# A nanobody against the strand face of a DUF2948 family protein

A protein surface made largely of strands, with hydrophobic side chains lying among charged and polar ones, poses an awkward chemical problem. A binder has to cover the greasy parts without stripping water from polar groups that it cannot supply with new partners. The target here was such a case, a DUF2948 family protein from Alphaproteobacteria (possibly one domain of it), and the binder was a nanobody.

Target sequence: MNDRQKLAALDLADLTVLSSLLQDATVLVGDMGYDAEAEQFMLVAARFITEDDHNRRRLMGVNIDGVKRARRYGIDLNRKEDVLSLLSVTFSGMSVDLTFSGDAMLTLETDQIRVFAADLDEGWVTGFQPSHNSD

Starting nanobody: EVQLVESGGGQVETGGSLRLSCQASGSTSRINLMAWFRQRPGKEREFVATIMLRGGTATYGSSVKGRFTISRDNAKSTVYLQMNSLKPEDTAVYYCYALRGRGESWGQGTQVTVSS

This is the structural model for those sequences.
């Protein structure tokens, strides 16, 4: 069995663990998506693997359910090659909020926490990322 | 409840090509991302490629970048893996993967054998 992290966040304590796993993760704008019909928001993040001590990152897919509306601040969805640094994931009672560096933010309106996240790869050493080809 | 069925595996010579397919059935509208993993003999499963089904880009493992291409046909709930310039170290069982809103699903796997 691989060492993949998987997390279902259903309350504030779970969300705090998820936020810690995603601290300083990088997210390409083109790897975000909102499906209003399914009420789902998804992103792919390159998270830091802290237990490794070798500056390794690993891709994690994050699905957020029950999202009635997604609002953005400081993010241009047309610039799919832009990279954002995720600082925190929090819940206000009315939304799950993703706060990024540079005053960027996503507000995902929902009245409950229903998040599923799973590592997608084994990780790589940071400093060179040849795998992202936005077209 | 999603079922994933891989096909297209087989035996091929070094430098050859294969195309894998993975068809999803069941509650496929909840699938946001599909991916390929592989398990080489005696090794853990490792990431090969992923693609977001709703507007995302494709991402590849470093060992396959430039040789493998993932693509999708959302109308058929199918993803493909075009594998070119195959090497003996690409010999593995290849597994289809889907990330859903409430979990993940795995296929049963298809064997790829690259002979020297």
């Amino acid at each position: 069995m691989n060492d993949r992290q998987k997390l279902a966040a259903l309350d504030l304590a779970d969300l705090t663990v998820l936020s810690s796993l995603l601290q300083d993760a990088t997210v390409l704008v083109g790897d975000m998506g909102y499906d209003a019909e399914a009420e789902q928001f998804m992103l792919v993040a390159a998270r830091f693997i802290t237990e490794d001590d070798h500056n390794r990152r690993r891709l994690m897919g994050v699905n957020i359910d029950g999202v009635k509306r997604a609002r953005r601040y400081g993010i241009d969805l047309n610039r799919k090659e832009d990279v954002l640094s995720l600082l925190s994931v929090t819940f206000s009672g009315m939304s799950v909020d993703l706060t990024f560096s540079g005053d960027a933010m996503l507000t995902l309106e929902t009245d409950q926490i229903r998040v599923f996240a799973a590592d997608l790869d084994e990780g790589w050493v940071t400093g060179f990322q040849p795998s992202h080809n936005s077209d | 409840e999603v079922q994933l069925v891989e096909s297209g595996g087989g035996q091929v010579e070094t430098g050859g090509s294969l195309r894998l397919s993975c068809q999803a059935s069941g509650s496929t509208s909840r699938i946001n991302l599909m991916a390929w993993f592989r398990q080489r003999p005696g090794k853990e499963r490792e990431f090969v490629a992923t693609i977001m089904l709703r507007g995302g880009t494709a991402t590849y493992g470093s060992s396959v970048k430039g040789r493998f291409t993932i693509s999708r046909d959302n109308a058929k709930s199918t993803v493909y893996l075009q594998m070119n310039s195959l090497k003996p170290e690409d010999t593995a069982v290849y597994y289809c993967y889907a990330l859903r809103g409430r979990g993940e699903s795995w296929g049963q796997g298809t064997q790829v054998t690259v002979s020297s």

Residues are numbered sequentially along each chain, not by an antibody scheme. Every structure and outcome below was computed, and none was checked by experiment. Each trial applied its swaps to the working design, the best so far, and was compared with it. At the outset this was the starting nanobody, which could not be placed reliably on the target.

## The binder's three CDR loops

Following Ala58Pro and Thr59Pro in CDR2 and Gly103Asn in CDR3, predicted binding was reduced. Neither version had a trustworthy placement, so contacts could not explain why. Proline restricts the backbone and removes its amide hydrogen, which may have disturbed the end of CDR2.

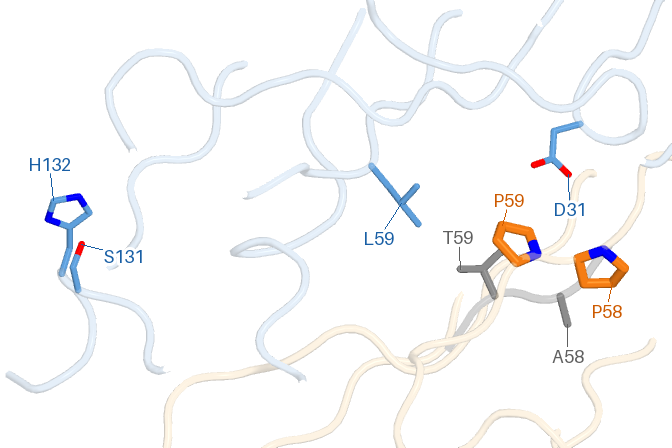
Thr59Pro and Ala58Pro near target Asp31, Leu59, Ser131 and His132, with old side chains gray, new ones orange and target residues blue. Each close-up shows one of several predicted models, with close polar atoms joined by dashes; some don't hold up in repeat predictions, and the text doesn't count them.

If Met52Tyr and Ala58Asn in CDR2 and Arg100Glu in CDR3 were made, binding would probably be compromised. These swaps added a ring, added an amide and reversed a charge, but the docking stayed uncertain and none could be singled out.

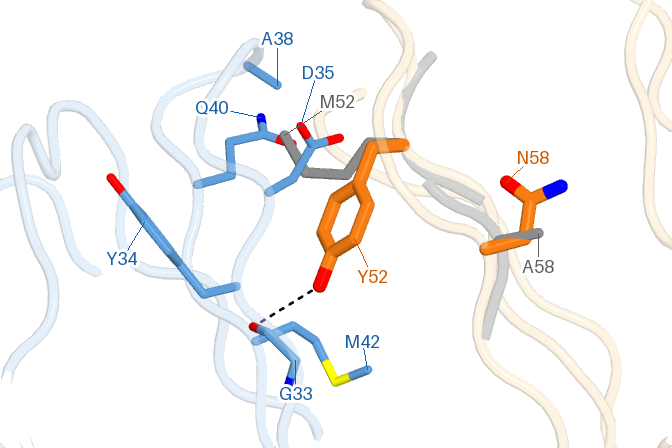
Met52Tyr and Ala58Asn near target Tyr34, Asp35, Gln40 and Met42, with the old binder laid onto the new pose.

The CDR3 variant carrying Tyr97Phe and Leu99Arg was predicted to engage the target less strongly than the working design did. It gave up a hydroxyl and traded a hydrophobic side chain for a charge, with no dependable contacts to interpret.

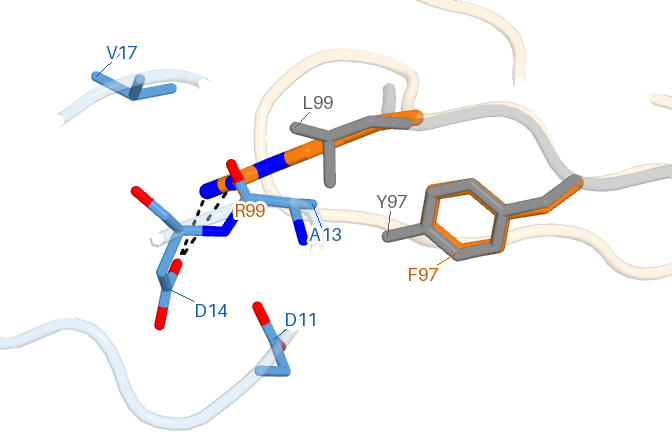
Leu99Arg and Tyr97Phe near target Asp11, Ala13, Asp14 and Val17, with the old binder laid onto the new pose.

With Gly56His in CDR2 and Gly101Leu in CDR3, the modelled complex was less tight. Glycine permits turns that other residues resist, so loop strain was one possibility, although the binder's position remained unresolved.

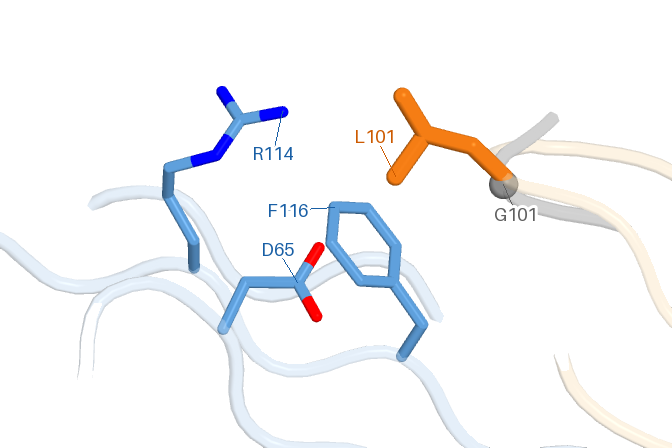
Gly101Leu near target Asp65, Arg114 and Phe116, with the old binder laid onto the new pose.

The next trial paired Ala58Val in CDR2 with Tyr97Phe in CDR3, and computed affinity worsened. Both swaps made the binder more hydrophobic, yet no convincing interface appeared.

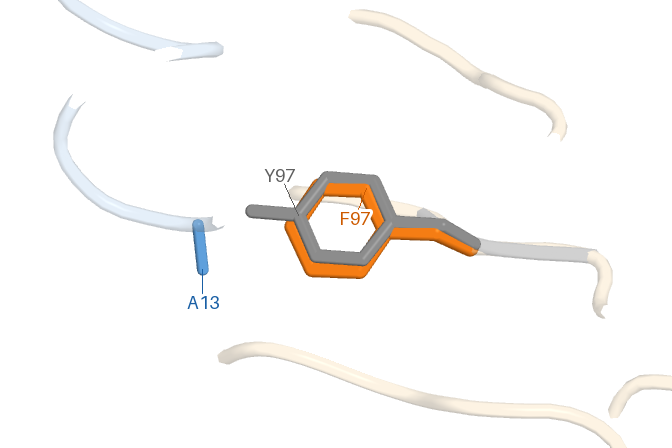
Tyr97Phe near target Ala13, with the old binder laid onto the new pose.

After Leu33Lys in CDR1 and Gly101Phe and Arg102Lys in CDR3, predicted binding fell. A new charge, a bulky ring and an exchange of basic side chains left the placement in doubt and the cause unknown.

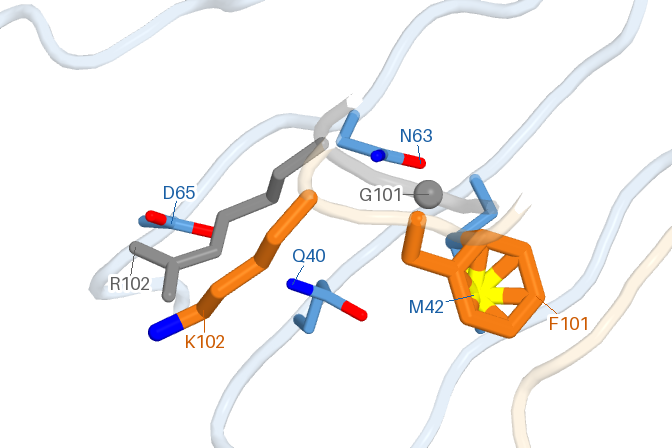
Gly101Phe and Arg102Lys near target Gln40, Met42, Asn63 and Asp65, with the old binder laid onto the new pose.

Making Leu33Val in CDR1 and Thr57Asn in CDR2 would probably impair binding. These were modest changes, a shorter hydrophobic group and a different polar one, and again there was no reliable geometry to judge them by.

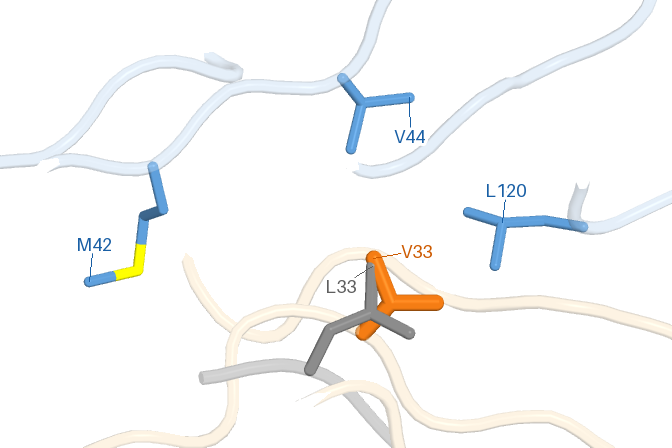
Leu33Val near target Met42, Val44 and Leu120.

The variant with Thr59Ile in CDR2 and Tyr97Asp and Leu99Arg in CDR3 was expected to hold the target less strongly. Two large, uncharged CDR3 side chains became charged, and the complex stayed ill defined. The starting nanobody remained the working design.

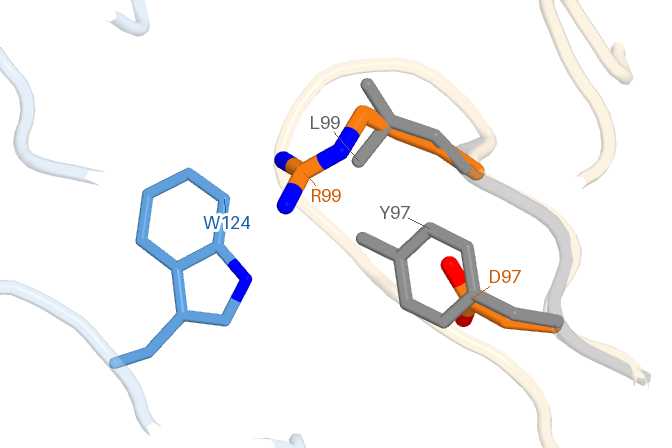
Leu99Arg and Tyr97Asp near target Trp124, with the old binder laid onto the new pose.

## The strands around target Met42

With Leu33Ile in CDR1, Arg54Val in CDR2 and Arg102Asn in CDR3, the complex was predicted to be far tighter, and all three swaps were carried forward. The binder now had a credible position. Its Val54 rested against target Gly33, Asp35 and Met42. Its Ile33 lightly touched target Met42, Leu43, Val44, Gly61 and Leu120, while its Asn102 grazed target Phe116.

A compact valine plausibly suited the surface beside target Met42 better than a long, charged arginine, which is costly to bury. However, no trial separated the three swaps, so the credit belonged to the set.

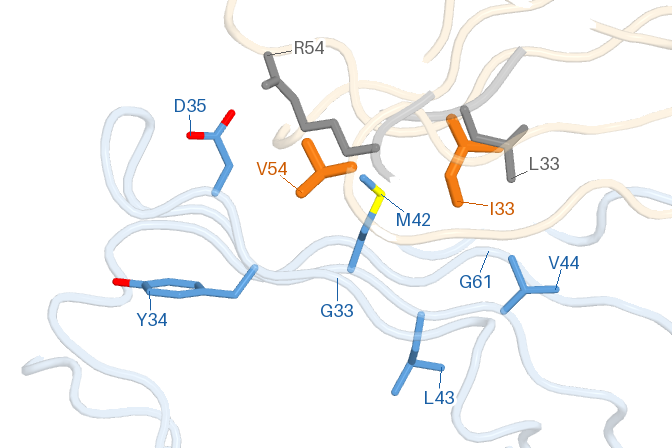
Arg54Val and Leu33Ile with target Gly33, Tyr34, Asp35, Met42, Leu43, Val44 and Gly61.

The trial of Asn32Gly in CDR1 and Met52Ile in CDR2 greatly improved computed affinity, and this variant became the working design. The binder's Asn32 had packed against target Gln40, Met42 and Asn63 and hydrogen-bonded to the last, whereas glycine only skimmed them. Binder Ile52 kept methionine's packing on target Asp31, Met42 and Val44 but let go of target Met32.

The gains came elsewhere. Binder Ile33 settled onto target Gly61, binder Thr50 onto target Leu120, and the backbone of binder Leu99 bonded to target Asn63. Less bulk at one position and a stiffer, branched side chain at the other may have let the whole face seat better.

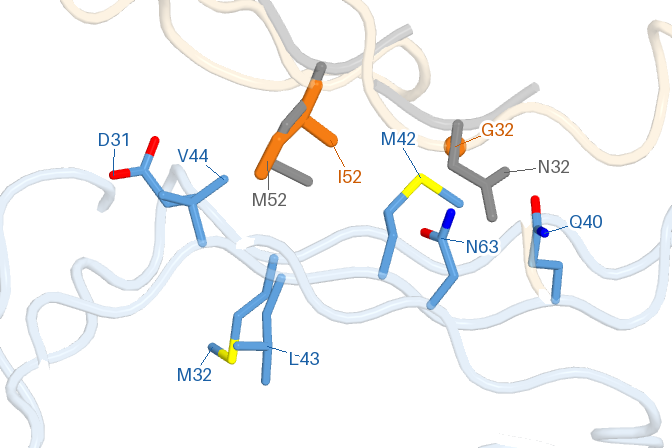
Met52Ile and Asn32Gly with target Asp31, Met32, Gln40, Met42, Val44 and Asn63.

## The flanks near target Arg4, Asn63 and Phe116

Following Thr59Ser in CDR2 and Tyr97Met in CDR3, predicted binding was reduced, and the pair was dropped. Binder Thr59 had packed on target Leu59, which serine, lacking the methyl, only brushed. Binder Tyr97 had hydrogen-bonded to target Arg4 and leaned on target Leu120, while methionine made only slight contact with either. Packing of binder Phe47 on target Leu59 and of binder Leu99 on target Asn63 also disappeared. Tyrosine's combination of ring and hydroxyl seemed suited to this spot, though it was never changed alone.

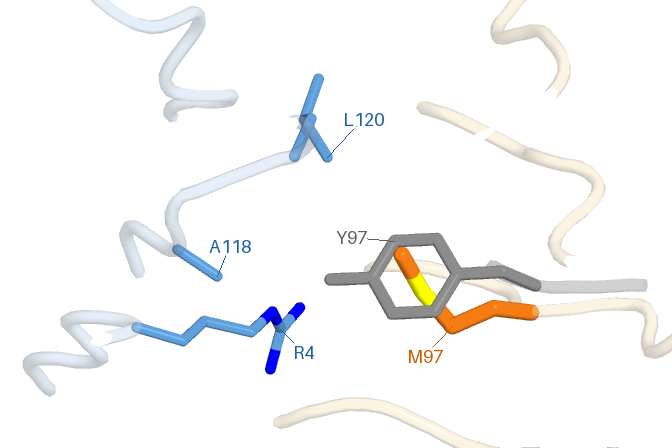
Tyr97Met with target Arg4, Ala118 and Leu120.

If Gly32Ser in CDR1 and Arg100Tyr in CDR3 were made, binding would probably be about the same, so the working design stood. Binder Ser32 packed on target Met42 and Asn63 and hydrogen-bonded to the latter. Meanwhile, the backbone bonds from binder positions 99 and 100 to target Asn63 were lost, and binder Tyr100 only grazed target Asn63 and Phe116. Binder Thr59 and Tyr60 gained contacts with target Pro130 and Ser131, but binder Glu46 approached the like charge of target Glu122. Gains and losses apparently cancelled.

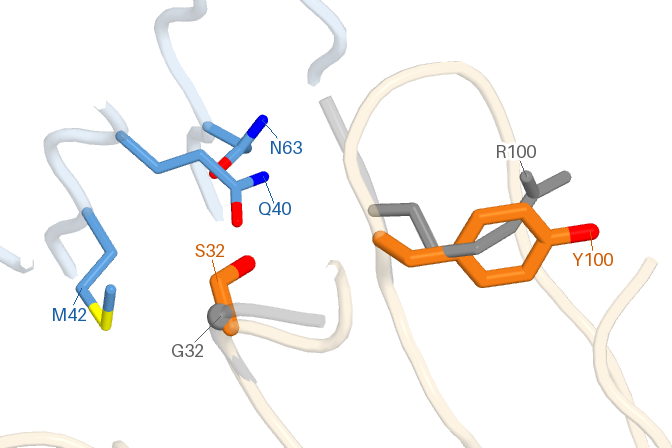
Gly32Ser and Arg100Tyr with target Gln40, Met42 and Asn63.

The variant with Ile31Thr in CDR1 and Gly103Leu in CDR3 was predicted to engage the target far less strongly and was set aside. Binder Ile31 had only brushed target Gln40, whereas threonine hydrogen-bonded to it and packed on target Asp35. Binder Leu103 lost glycine's light touch on target Phe116. Despite some new packing, backbone bonds from binder Arg30 to target Gln40 and from binder Phe47 to target Glu122 vanished, as did the packing of binder Val54 on target Gly33. Such scattered losses suggested that the whole binder had shifted.

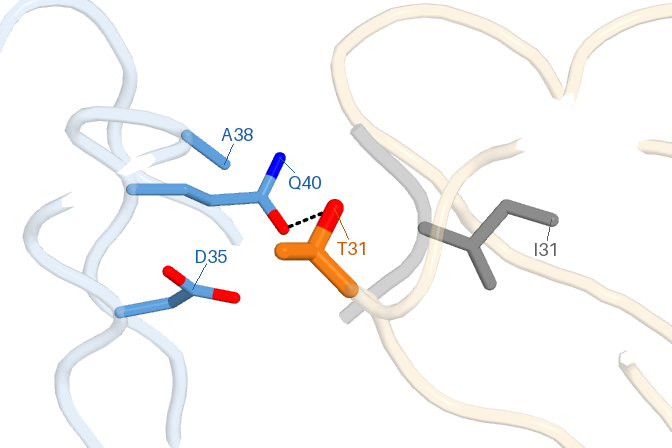
Ile31Thr with target Asp35, Ala38 and Gln40.

With Gly101Phe and Gly103Val in CDR3, the modelled complex was much less tight, and neither swap was kept. Binder Gly101 had skimmed the surface around target Asn63, Asp65, Arg114 and Phe116. Phenylalanine packed on the last three and made a backbone bond to the first, while binder Val103 had no lasting contact. Although other contacts formed, target Glu122, Arg4 and Asn63 lost their hydrogen bonds to binder Phe47, Tyr97 and Leu99, respectively. Every trial replacing either glycine had fared worse, which suggested that CDR3 needed their small size or flexibility.

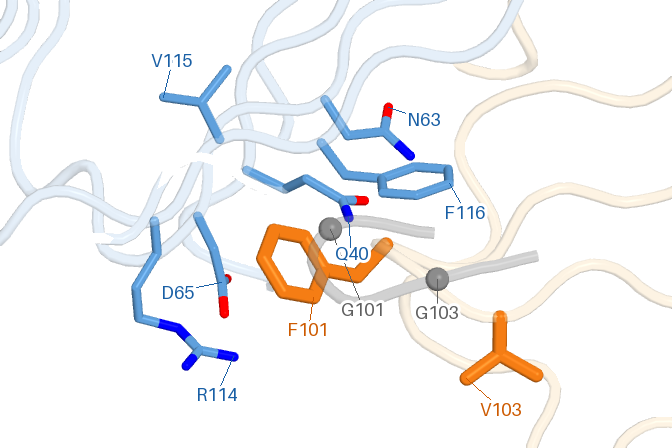
Gly101Phe and Gly103Val with target Gln40, Asn63, Asp65, Arg114, Val115 and Phe116.

The trial of Gly32Glu in CDR1 with Asn102Val and Glu104Gln in CDR3 sharply worsened computed affinity, and the working design was retained. The variant could no longer be placed reliably. Binder Glu104 had formed salt bridges with target Arg4 and Lys6 and packed on target Phe116, and neutral glutamine could not supply that charge pairing. Glutamate at binder position 32 may also have been too large or too charged beside target Met42, and binder Asn102 had lightly touched target Asp65 and Phe116. The blame could not be divided.

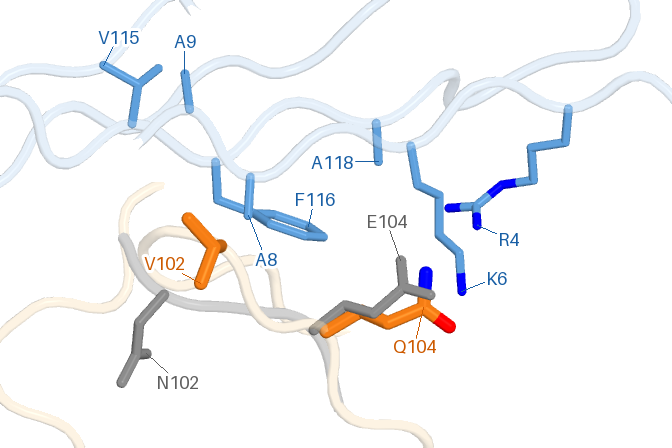
Glu104Gln and Asn102Val near target Arg4, Lys6 and Phe116, with the variant laid onto the earlier design's pose.

## CDR2 and the loop at target Gly30 and Asp31

Following Gly55Asn and Thr57Ser in CDR2, predicted binding was enhanced, and both swaps were kept. Binder Gly55 had made no steady contact, but asparagine hydrogen-bonded to the backbone of target Gly30 and Met32. Binder Thr57 had simply packed on target Gly30, whereas serine bonded to that residue's backbone and to target Asp31. Satisfying these polar groups apparently outweighed the loss of the backbone bonds from binder Leu99 and Arg100 to target Asn63.

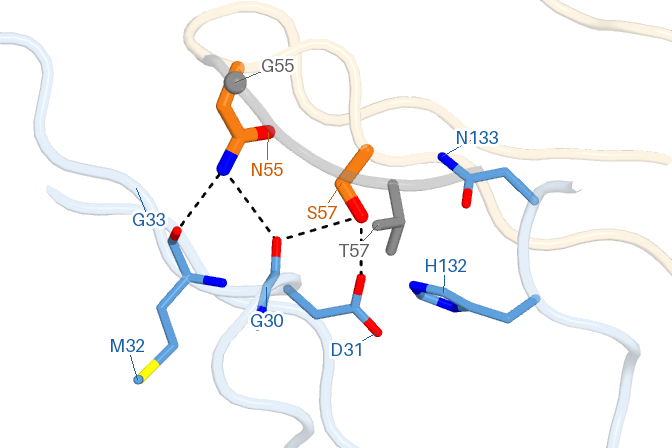
Thr57Ser and Gly55Asn with target Gly30, Asp31, Met32 and Gly33.

## The whole interface

That variant was the best overall, with a confidently modelled interface and predicted binding far above that of the start. It carried Asn32Gly, Leu33Ile, Met52Ile, Arg54Val, Gly55Asn, Thr57Ser and Arg102Asn.

Final nanobody: EVQLVESGGGQVETGGSLRLSCQASGSTSRIGIMAWFRQRPGKEREFVATIILVNGSATYGSSVKGRFTISRDNAKSTVYLQMNSLKPEDTAVYYCYALRGNGESWGQGTQVTVSS

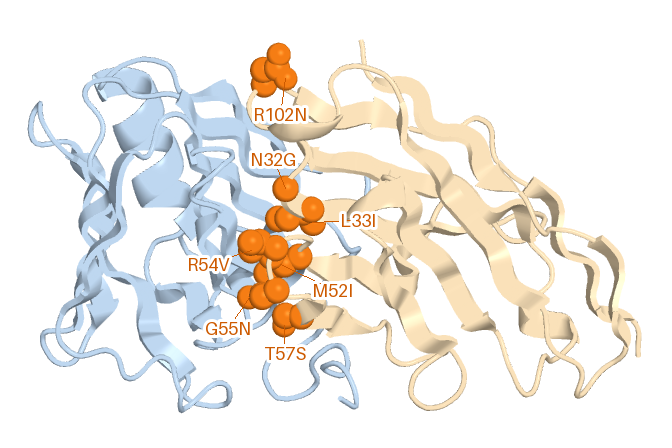
The whole final complex, with the target pale blue, the binder pale orange and side chains that differ from the start as orange spheres.

The predictions favored compact, branched hydrophobic side chains at binder positions 33, 52 and 54, gathered around target Met42. Binder Phe37, Phe47, Thr50 and Tyr97 covered target Leu120, and binder Leu99 lay against target Gly61, Asn63 and Phe116. At the rim, the models favored small hydrogen-bonding side chains at binder positions 55 and 57, tyrosine at 97 for target Arg4, and an acid at 104 for target Arg4 and Lys6. Binder Arg30 added a salt bridge to target Asp65, though it sat near the like-charged target Arg114.

Because swaps always came in groups, the cautions were provisional. The predictions favored keeping binder position 32 small and uncharged, leaving glycine at 101 and 103, and avoiding charge at 33, 54, 97 and 99. They also argued against adding a local contact at the expense of how the rest of the binder sat on the target.